Mutating a nanobody against a cotton thioredoxin domain

The nanobody covers the surface around the Trp-Cys-Gly-Pro-Cys motif of a thioredoxin domain-containing protein from Gossypium (cotton). Tryptophan and proline side chains form a hydrophobic patch where a loop runs into a helix, and neighbouring loops offer backbone groups for hydrogen bonding. All structures and effects on binding described here are computed, not measured.

Target sequence: MKIRGIYSSKTINSMELYIKTFPNIPKIQPKVTSFHRATTKRKRMGNKASTAKIIEMQSASQWRAQLEASKQSNKLLVIDFSATWCGPCKWMEPVIEEYANLYADVEFIKIDVDTLEDVARQFKVEAMPTFVLVKKGKEICRLVGAKKTELQKLIEKHRFDN

Starting nanobody: EVQLVESGGGLVQPGGSLRLSCAASGFTDDDYFMSWVRQAPGKGLEWIGTIGDDGRTWYNPSLKSLVTISRDNSKNTLYLQMNSLRAEDTATYYCAADENGVMIRLRPVADYWGQGTTVTVSS

Predicted complex (target, then binder):
Amino acid sequence: MKIRGIYSSKTINSMELYIKTFPNIPKIQPKVTSFHRATTKRKRMGNKASTAKIIEMQSASQWRAQLEASKQSNKLLVIDFSATWCGPCKWMEPVIEEYANLYADVEFIKIDVDTLEDVARQFKVEAMPTFVLVKKGKEICRLVGAKKTELQKLIEKHRFDN
Amino acid sequence: EVQLVESGGGLVQPGGSLRLSCAASGFTDDDYFMSWVRQAPGKGLEWIGTIGDDGRTWYNPSLKSLVTISRDNSKNTLYLQMNSLRAEDTATYYCAADENGVMIRLRPVADYWGQGTTVTVSS
């Protein structure tokens, strides 16, 4: 059975149908991989702060402050919902760094869905990567998937809308 | 119609090496992610690694030193090189492809799956 992907919010629905029609694809071991990494390494938390232009949320309180700041601002906010075990998310990291450098008038933040699980749930993030675009504290659109060109088009479209 | 066909499985001795292939056909463009996934008898699926259309790779950290994934874009073929094989590497190995680069709730998502090739590591 084959499913041709759609590149919008309707793509999520197609992927859900795809999962339901393939029998017994068990969870791959992202949880076990994450557990093994944490258990085996016992290292410091993830990376240092991202580049100066990308801010990774470390707590729910930091996230709430960011959302409140967005309500007081006309800047476009781009939220990258990601996970350390997500290969396509890692593929997108240098792309997001490039866009953060190109679009100094846009705010970029990153939310690890395992670290801030409640925030990811509030946004109903079911797939990674998911990019949520926010203005004045409200979601205006989103993009699901590691789609470099599509993300750039959305940022360009909305960075100047009032 | 998209098809993925794995090959290269078989019996190999412990300590040996094996290269698996996955022939892909029917894609309308080149911008898709390809992955290797395996399932040992009686176990769940284990993600091995993923390669993008630009050749960048990402591996399961527990397997990174044992495997190499590569891709020949001119032949639409994905490869898995495995070295220093042990009995615990006995599994069915699947090739998968995803045009959207998506993982859902700590699970990889793939639009297309092959039927698998079996690797048996035994003396």

Residues are numbered sequentially along each chain, not by an antibody scheme. At the start, binder Phe33 in CDR1 and Trp58 in CDR2 lie against the target helix that carries Pro88 and Trp91, while CDR3 forms backbone hydrogen bonds with target Met128 and Ala146. Each mutant is made from the best design so far, called the reference, and compared with it.

N100D, in CDR3, is predicted to be deleterious. Binder Asn100 makes a backbone hydrogen bond with target Ala146 and rests against Lys147, whereas the mutant cannot be placed reliably on the target. An aspartate beside a lysine looks attractive, and the backbone groups are unchanged, so the contacts do not explain the loss. Asn100 stays.

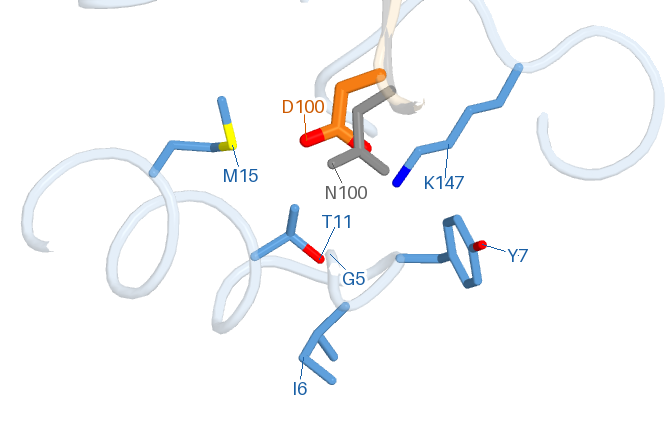
N100D near target Lys147 and Met15, with the old side chain in gray, the new one in orange and target residues in blue. These views use one predicted model apiece and draw its polar contacts as dashes; the discussion ignores those that don't recur across predictions.

G52H in CDR2 and L106G in CDR3 are together predicted to be beneficial. Binder Gly52 has no consistent contact, but His52 lies against target Trp91 in a shifted pose. Binder Leu106 leans on target Trp85, which Gly106 only grazes. A new ring against the Trp91 indole is a plausible source of the gain, as is a more flexible CDR3, but neither mutation is tested alone. Both enter the reference.

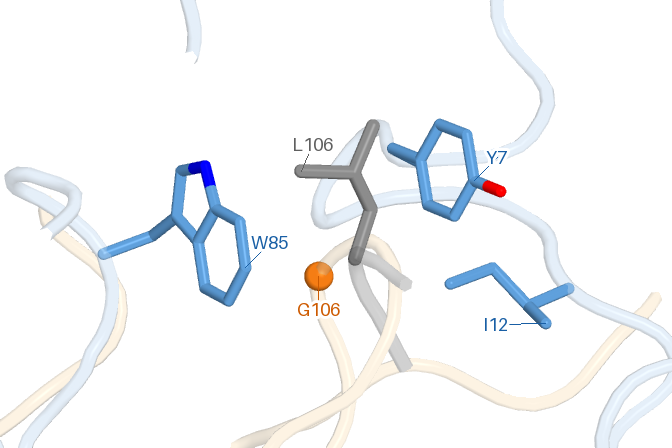
L106G with target Trp85, Tyr7 and Ile12.

Combining R56Y in CDR2 with R105I in CDR3 is predicted to be neutral. Binder Tyr56 sits against target Trp91 as Arg56 does, which fits the ability of both flat groups to lie on an indole. Binder Arg105 brushes target Trp85 and Glu126, and after a shift in pose Ile105 brushes Lys27 and Trp85. The pair seems to trade like for like, and both arginines remain.

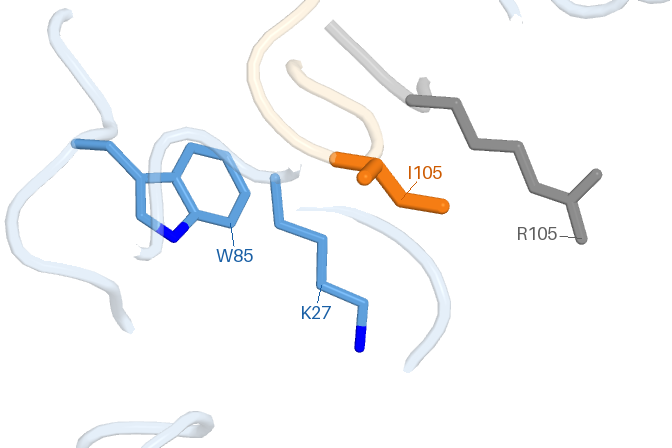
R105I beside target Lys27 and Trp85.

The mutant carrying F33V in CDR1 and R107Q in CDR3 is predicted to be strongly deleterious. In the reference, binder Phe33 nestles among target Pro88, Trp91 and Ala146, and binder Arg107 hydrogen-bonds to target Ser14. No dependable binding mode emerges for the mutant. Valine is probably too short to replace the ring, although the arginine change may also contribute. Neither is kept.

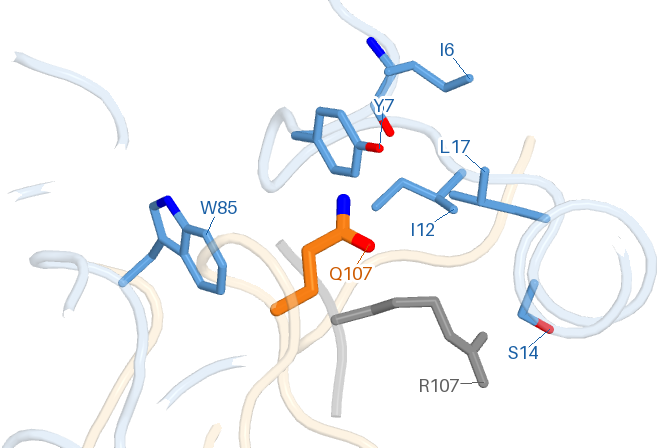
R107Q with target Ser14, Leu17 and Trp85 among the surrounding residues.

For M103V, in CDR3, the predicted effect is deleterious. Binder Met103 lies across target Trp85, Cys86 and Pro88 and pairs its backbone with that of Met128. Val103 keeps all these partners, but the pose moves. A long, flexible methionine may follow the contour of the motif more closely than a short, branched valine. Met103 is retained.

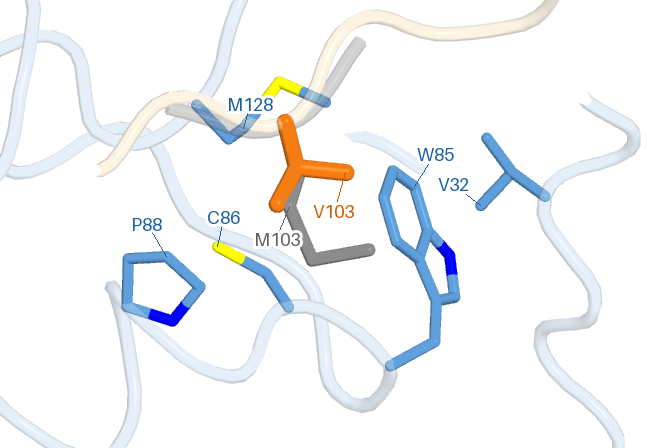
M103V at target Trp85, Cys86, Pro88 and Met128.

F33M is predicted to be strongly deleterious. With methionine replacing the binder ring that meets target Pro88, Trp91 and Ala146, the nanobody has no well-defined placement. Hydrophobicity alone therefore seems insufficient here, perhaps because proline and tryptophan both pair well with a flat aromatic face. The reference is unchanged.

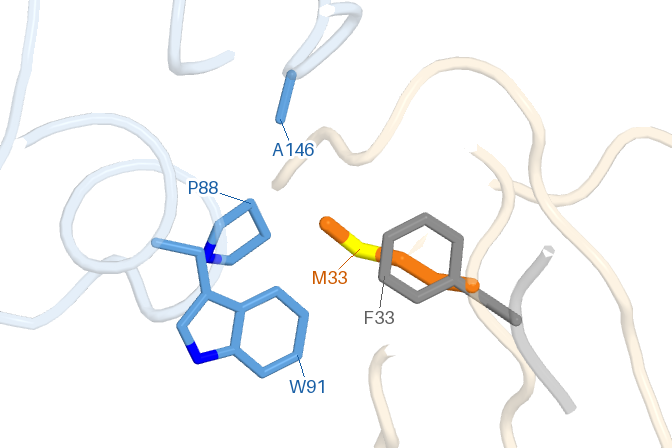
F33M among target Pro88, Trp91 and Ala146.

Pairing M103V with G106M in CDR3 is predicted to be strongly deleterious. Binder Met103 covers the target motif and Gly106 skims Trp85, but the double mutant cannot be positioned with confidence. It fares worse than M103V alone, which suggests that methionine at 106 adds a penalty in this background, possibly by crowding or constraining the loop. Both mutations are dropped.

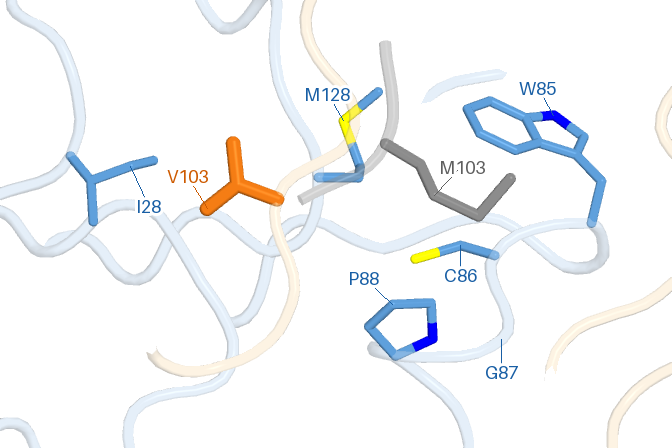
M103V in the double mutant, near target Trp85, Cys86, Gly87, Pro88 and Met128.

The prediction for F33W is beneficial. Binder Trp33 keeps the contacts of Phe33 with target Pro88 and Trp91, while the one with Ala146 lapses as the pose adjusts. It gains no new partner, so the advantage may come from a broader aromatic face against the same target rings. Trp33 joins the reference.

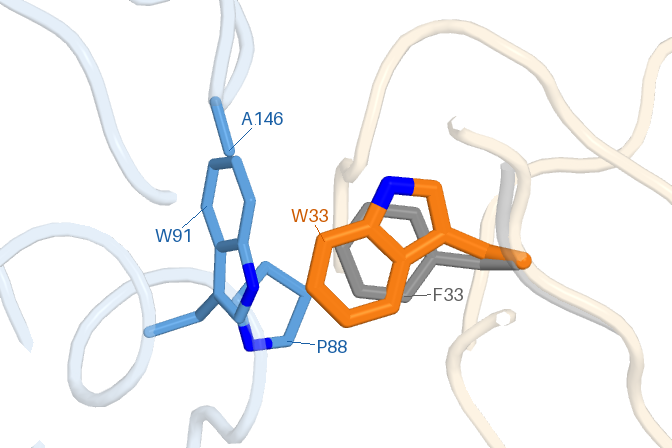
F33W facing target Pro88, Trp91 and Ala146.

W58F, in CDR2, is predicted to be beneficial. In the reference, binder Trp58 rests only on target Gly87, whereas Phe58 also reaches Lys90 and Trp91. The nanobody shifts, and binder Asp31 loses its contact with target Trp91. The smaller ring may let CDR2 settle closer to the helix, outweighing that loss. Phe58 is carried forward.

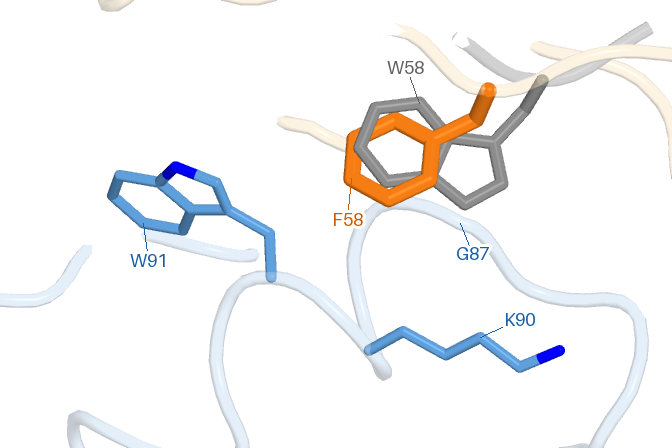
W58F alongside target Gly87, Lys90 and Trp91.

The CDR3 mutation V109A is predicted to be neutral. Binder Val109 touches target Tyr18, and in the altered pose Ala109 has no persistent partner. This hydrophobic contact, away from the central motif, appears to contribute little. The reference keeps valine.

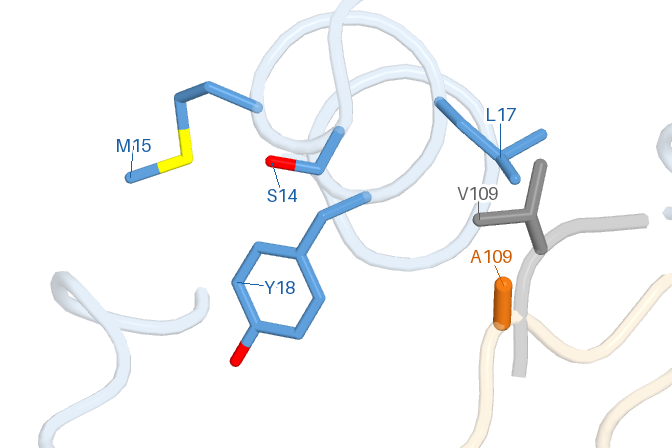
V109A near target Ser14, Met15, Leu17 and Tyr18.

D111E, toward the end of CDR3, is predicted to be deleterious. Binder Asp111 only grazes target Ser14, and Glu111 loses that touch as the pose shifts. So faint a contact hardly explains the result. The longer side chain might instead disturb the base of the loop. Asp111 stays.

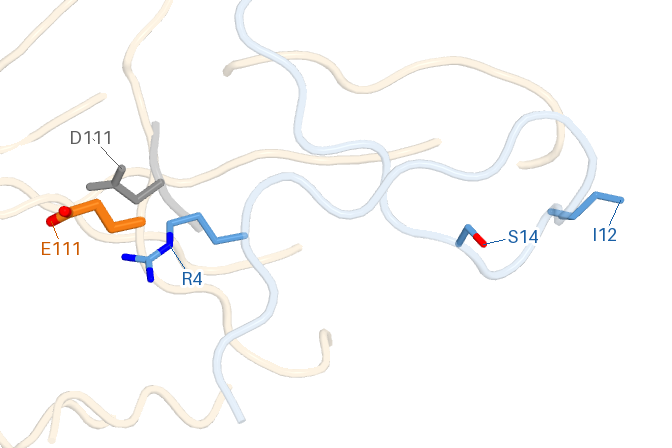
D111E with target Arg4, Ile12 and Ser14.

In CDR2, D54W is predicted to be strongly deleterious. Binder Asp54 hydrogen-bonds to target Trp91, plausibly through the indole NH. The pose changes with Trp54, which finds no lasting contact. Tryptophan cannot replace a carboxylate as a hydrogen-bond acceptor, so the mutant probably gives up a specific polar interaction for bulk that the target does not use. Asp54 is retained.

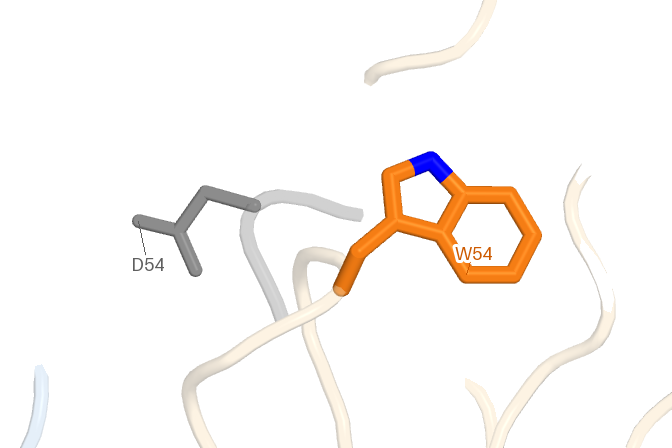
D54W on the binder, with no target residue close enough to be drawn.

Together, W33G in CDR1 and I104R in CDR3 are predicted to be strongly deleterious. In the current reference, binder Trp33 meets target Pro88, Trp91 and Ala146, and binder Ile104 lies on target Ala127. The mutant yields no trustworthy pose. Glycine removes the aromatic face, while arginine brings a charge to a small nonpolar site. Either could be responsible, and neither is adopted.

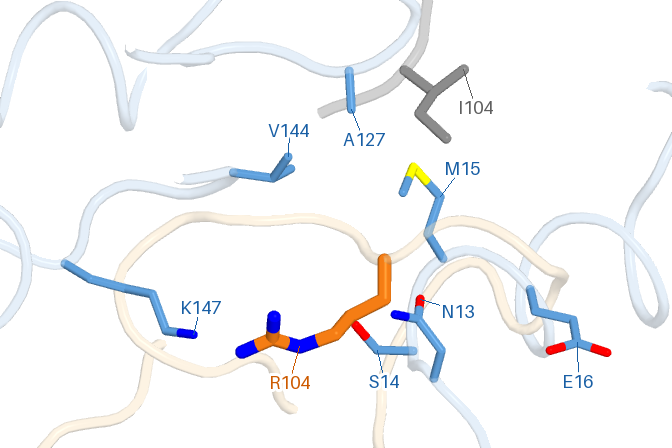
I104R near target Ala127, Val144, Lys147 and Glu16.

R107L, in CDR3, is predicted to be beneficial. Binder Arg107 lies against target Tyr18 in the reference, yet Leu107 makes no regular contact in the new pose. The local contacts do not account for the gain, which may arise indirectly from the shape of the loop or the way the nanobody sits. Leu107 becomes part of the reference.

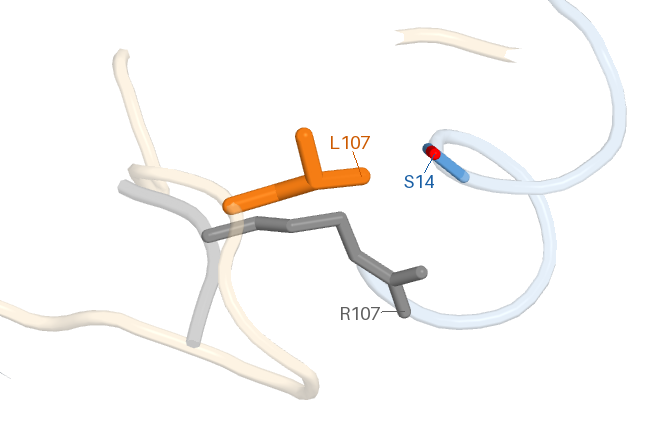
R107L in the vicinity of target Ser14.

The predicted effect of V102I, in CDR3, is neutral. Binder Val102 touches target Val144, and with a shift in pose Ile102 extends to Ala127 and Gly145 as well. There seems to be room for the extra carbon, but touching more residues brings no clear advantage. Val102 remains.

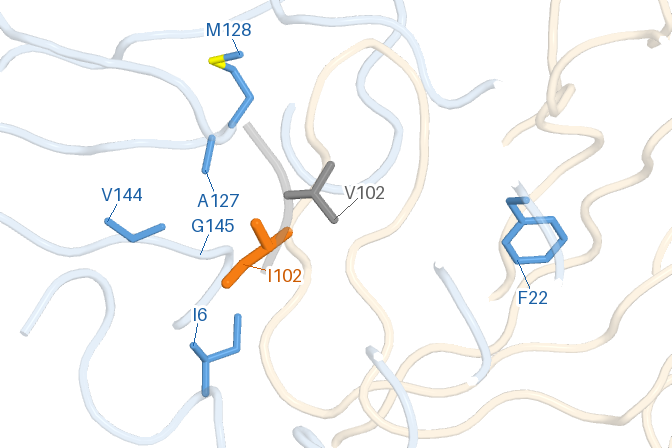
V102I beside target Ala127, Met128, Val144 and Gly145.

W33M is predicted to be strongly deleterious. Binder Trp33 sits against target Pro88 and Trp91, and with methionine in its place the position of the nanobody becomes uncertain. This repeats the F33M result in a different background and strengthens the inference that the site needs an aromatic ring. Trp33 is kept.

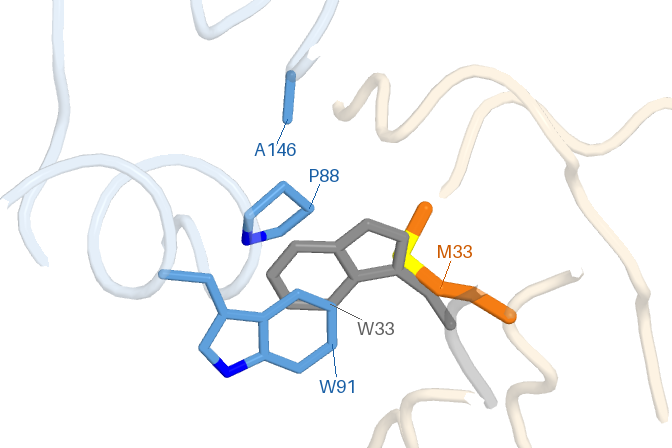
W33M next to target Pro88, Trp91 and Ala146.

D30S, in CDR1, is predicted to be neutral. Neither Asp30 nor Ser30 of the binder holds a stable contact with the target, although the pose moves. The charge at this position appears to matter little, and the reference stands.

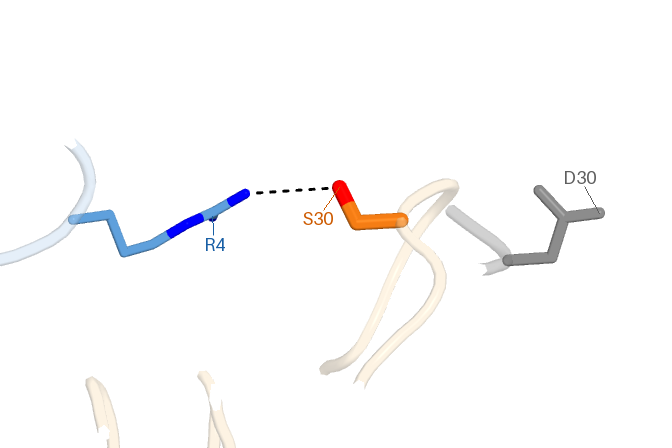
D30S with target Arg4.

The best design overall carries F33W, G52H, W58F, L106G and R107L. As a set, these mutations are predicted to be strongly beneficial relative to the start, though confidence in the modelled interface is only moderate.

Final nanobody: EVQLVESGGGLVQPGGSLRLSCAASGFTDDDYWMSWVRQAPGKGLEWIGTIHDDGRTFYNPSLKSLVTISRDNSKNTLYLQMNSLRAEDTATYYCAADENGVMIRGLPVADYWGQGTTVTVSS

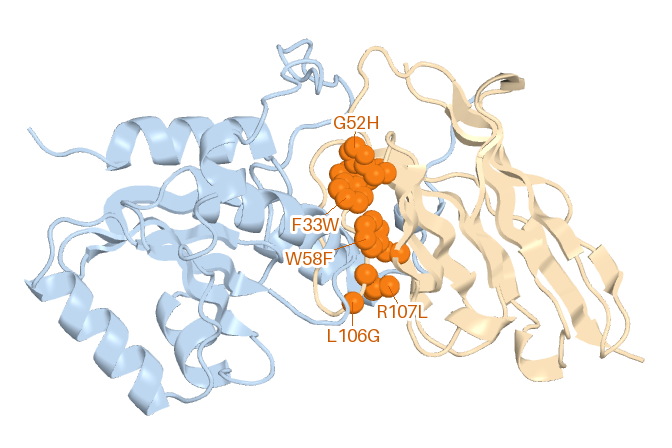
The whole final complex, with the target in pale blue, the binder in pale orange and side chains that differ from the start as orange spheres.

The predictions favor a binder that surrounds target Trp91 and covers Pro88. Binder position 33 calls for an aromatic ring, with tryptophan ahead of phenylalanine, while position 58 prefers phenylalanine to tryptophan. Asp54 supplies a hydrogen bond to target Trp91, and His52 and Arg56 complete the packing around it, although the benefit of His52 is seen only together with Gly106. In CDR3, the models favor Met103 across the target motif and Asn100 beside target Lys147, with the backbone hydrogen bonds to target Met128 and Ala146 intact. They also prefer leucine to arginine at 107 and aspartate to glutamate at 111, for reasons the contacts leave open.

Binder positions 30, 102 and 109 tolerate the modest changes tried, as do 56 and 105 when changed together. The predictions argue against a nonaromatic residue at 33, tryptophan at 54, aspartate at 100, and valine at 103, especially alongside methionine at 106.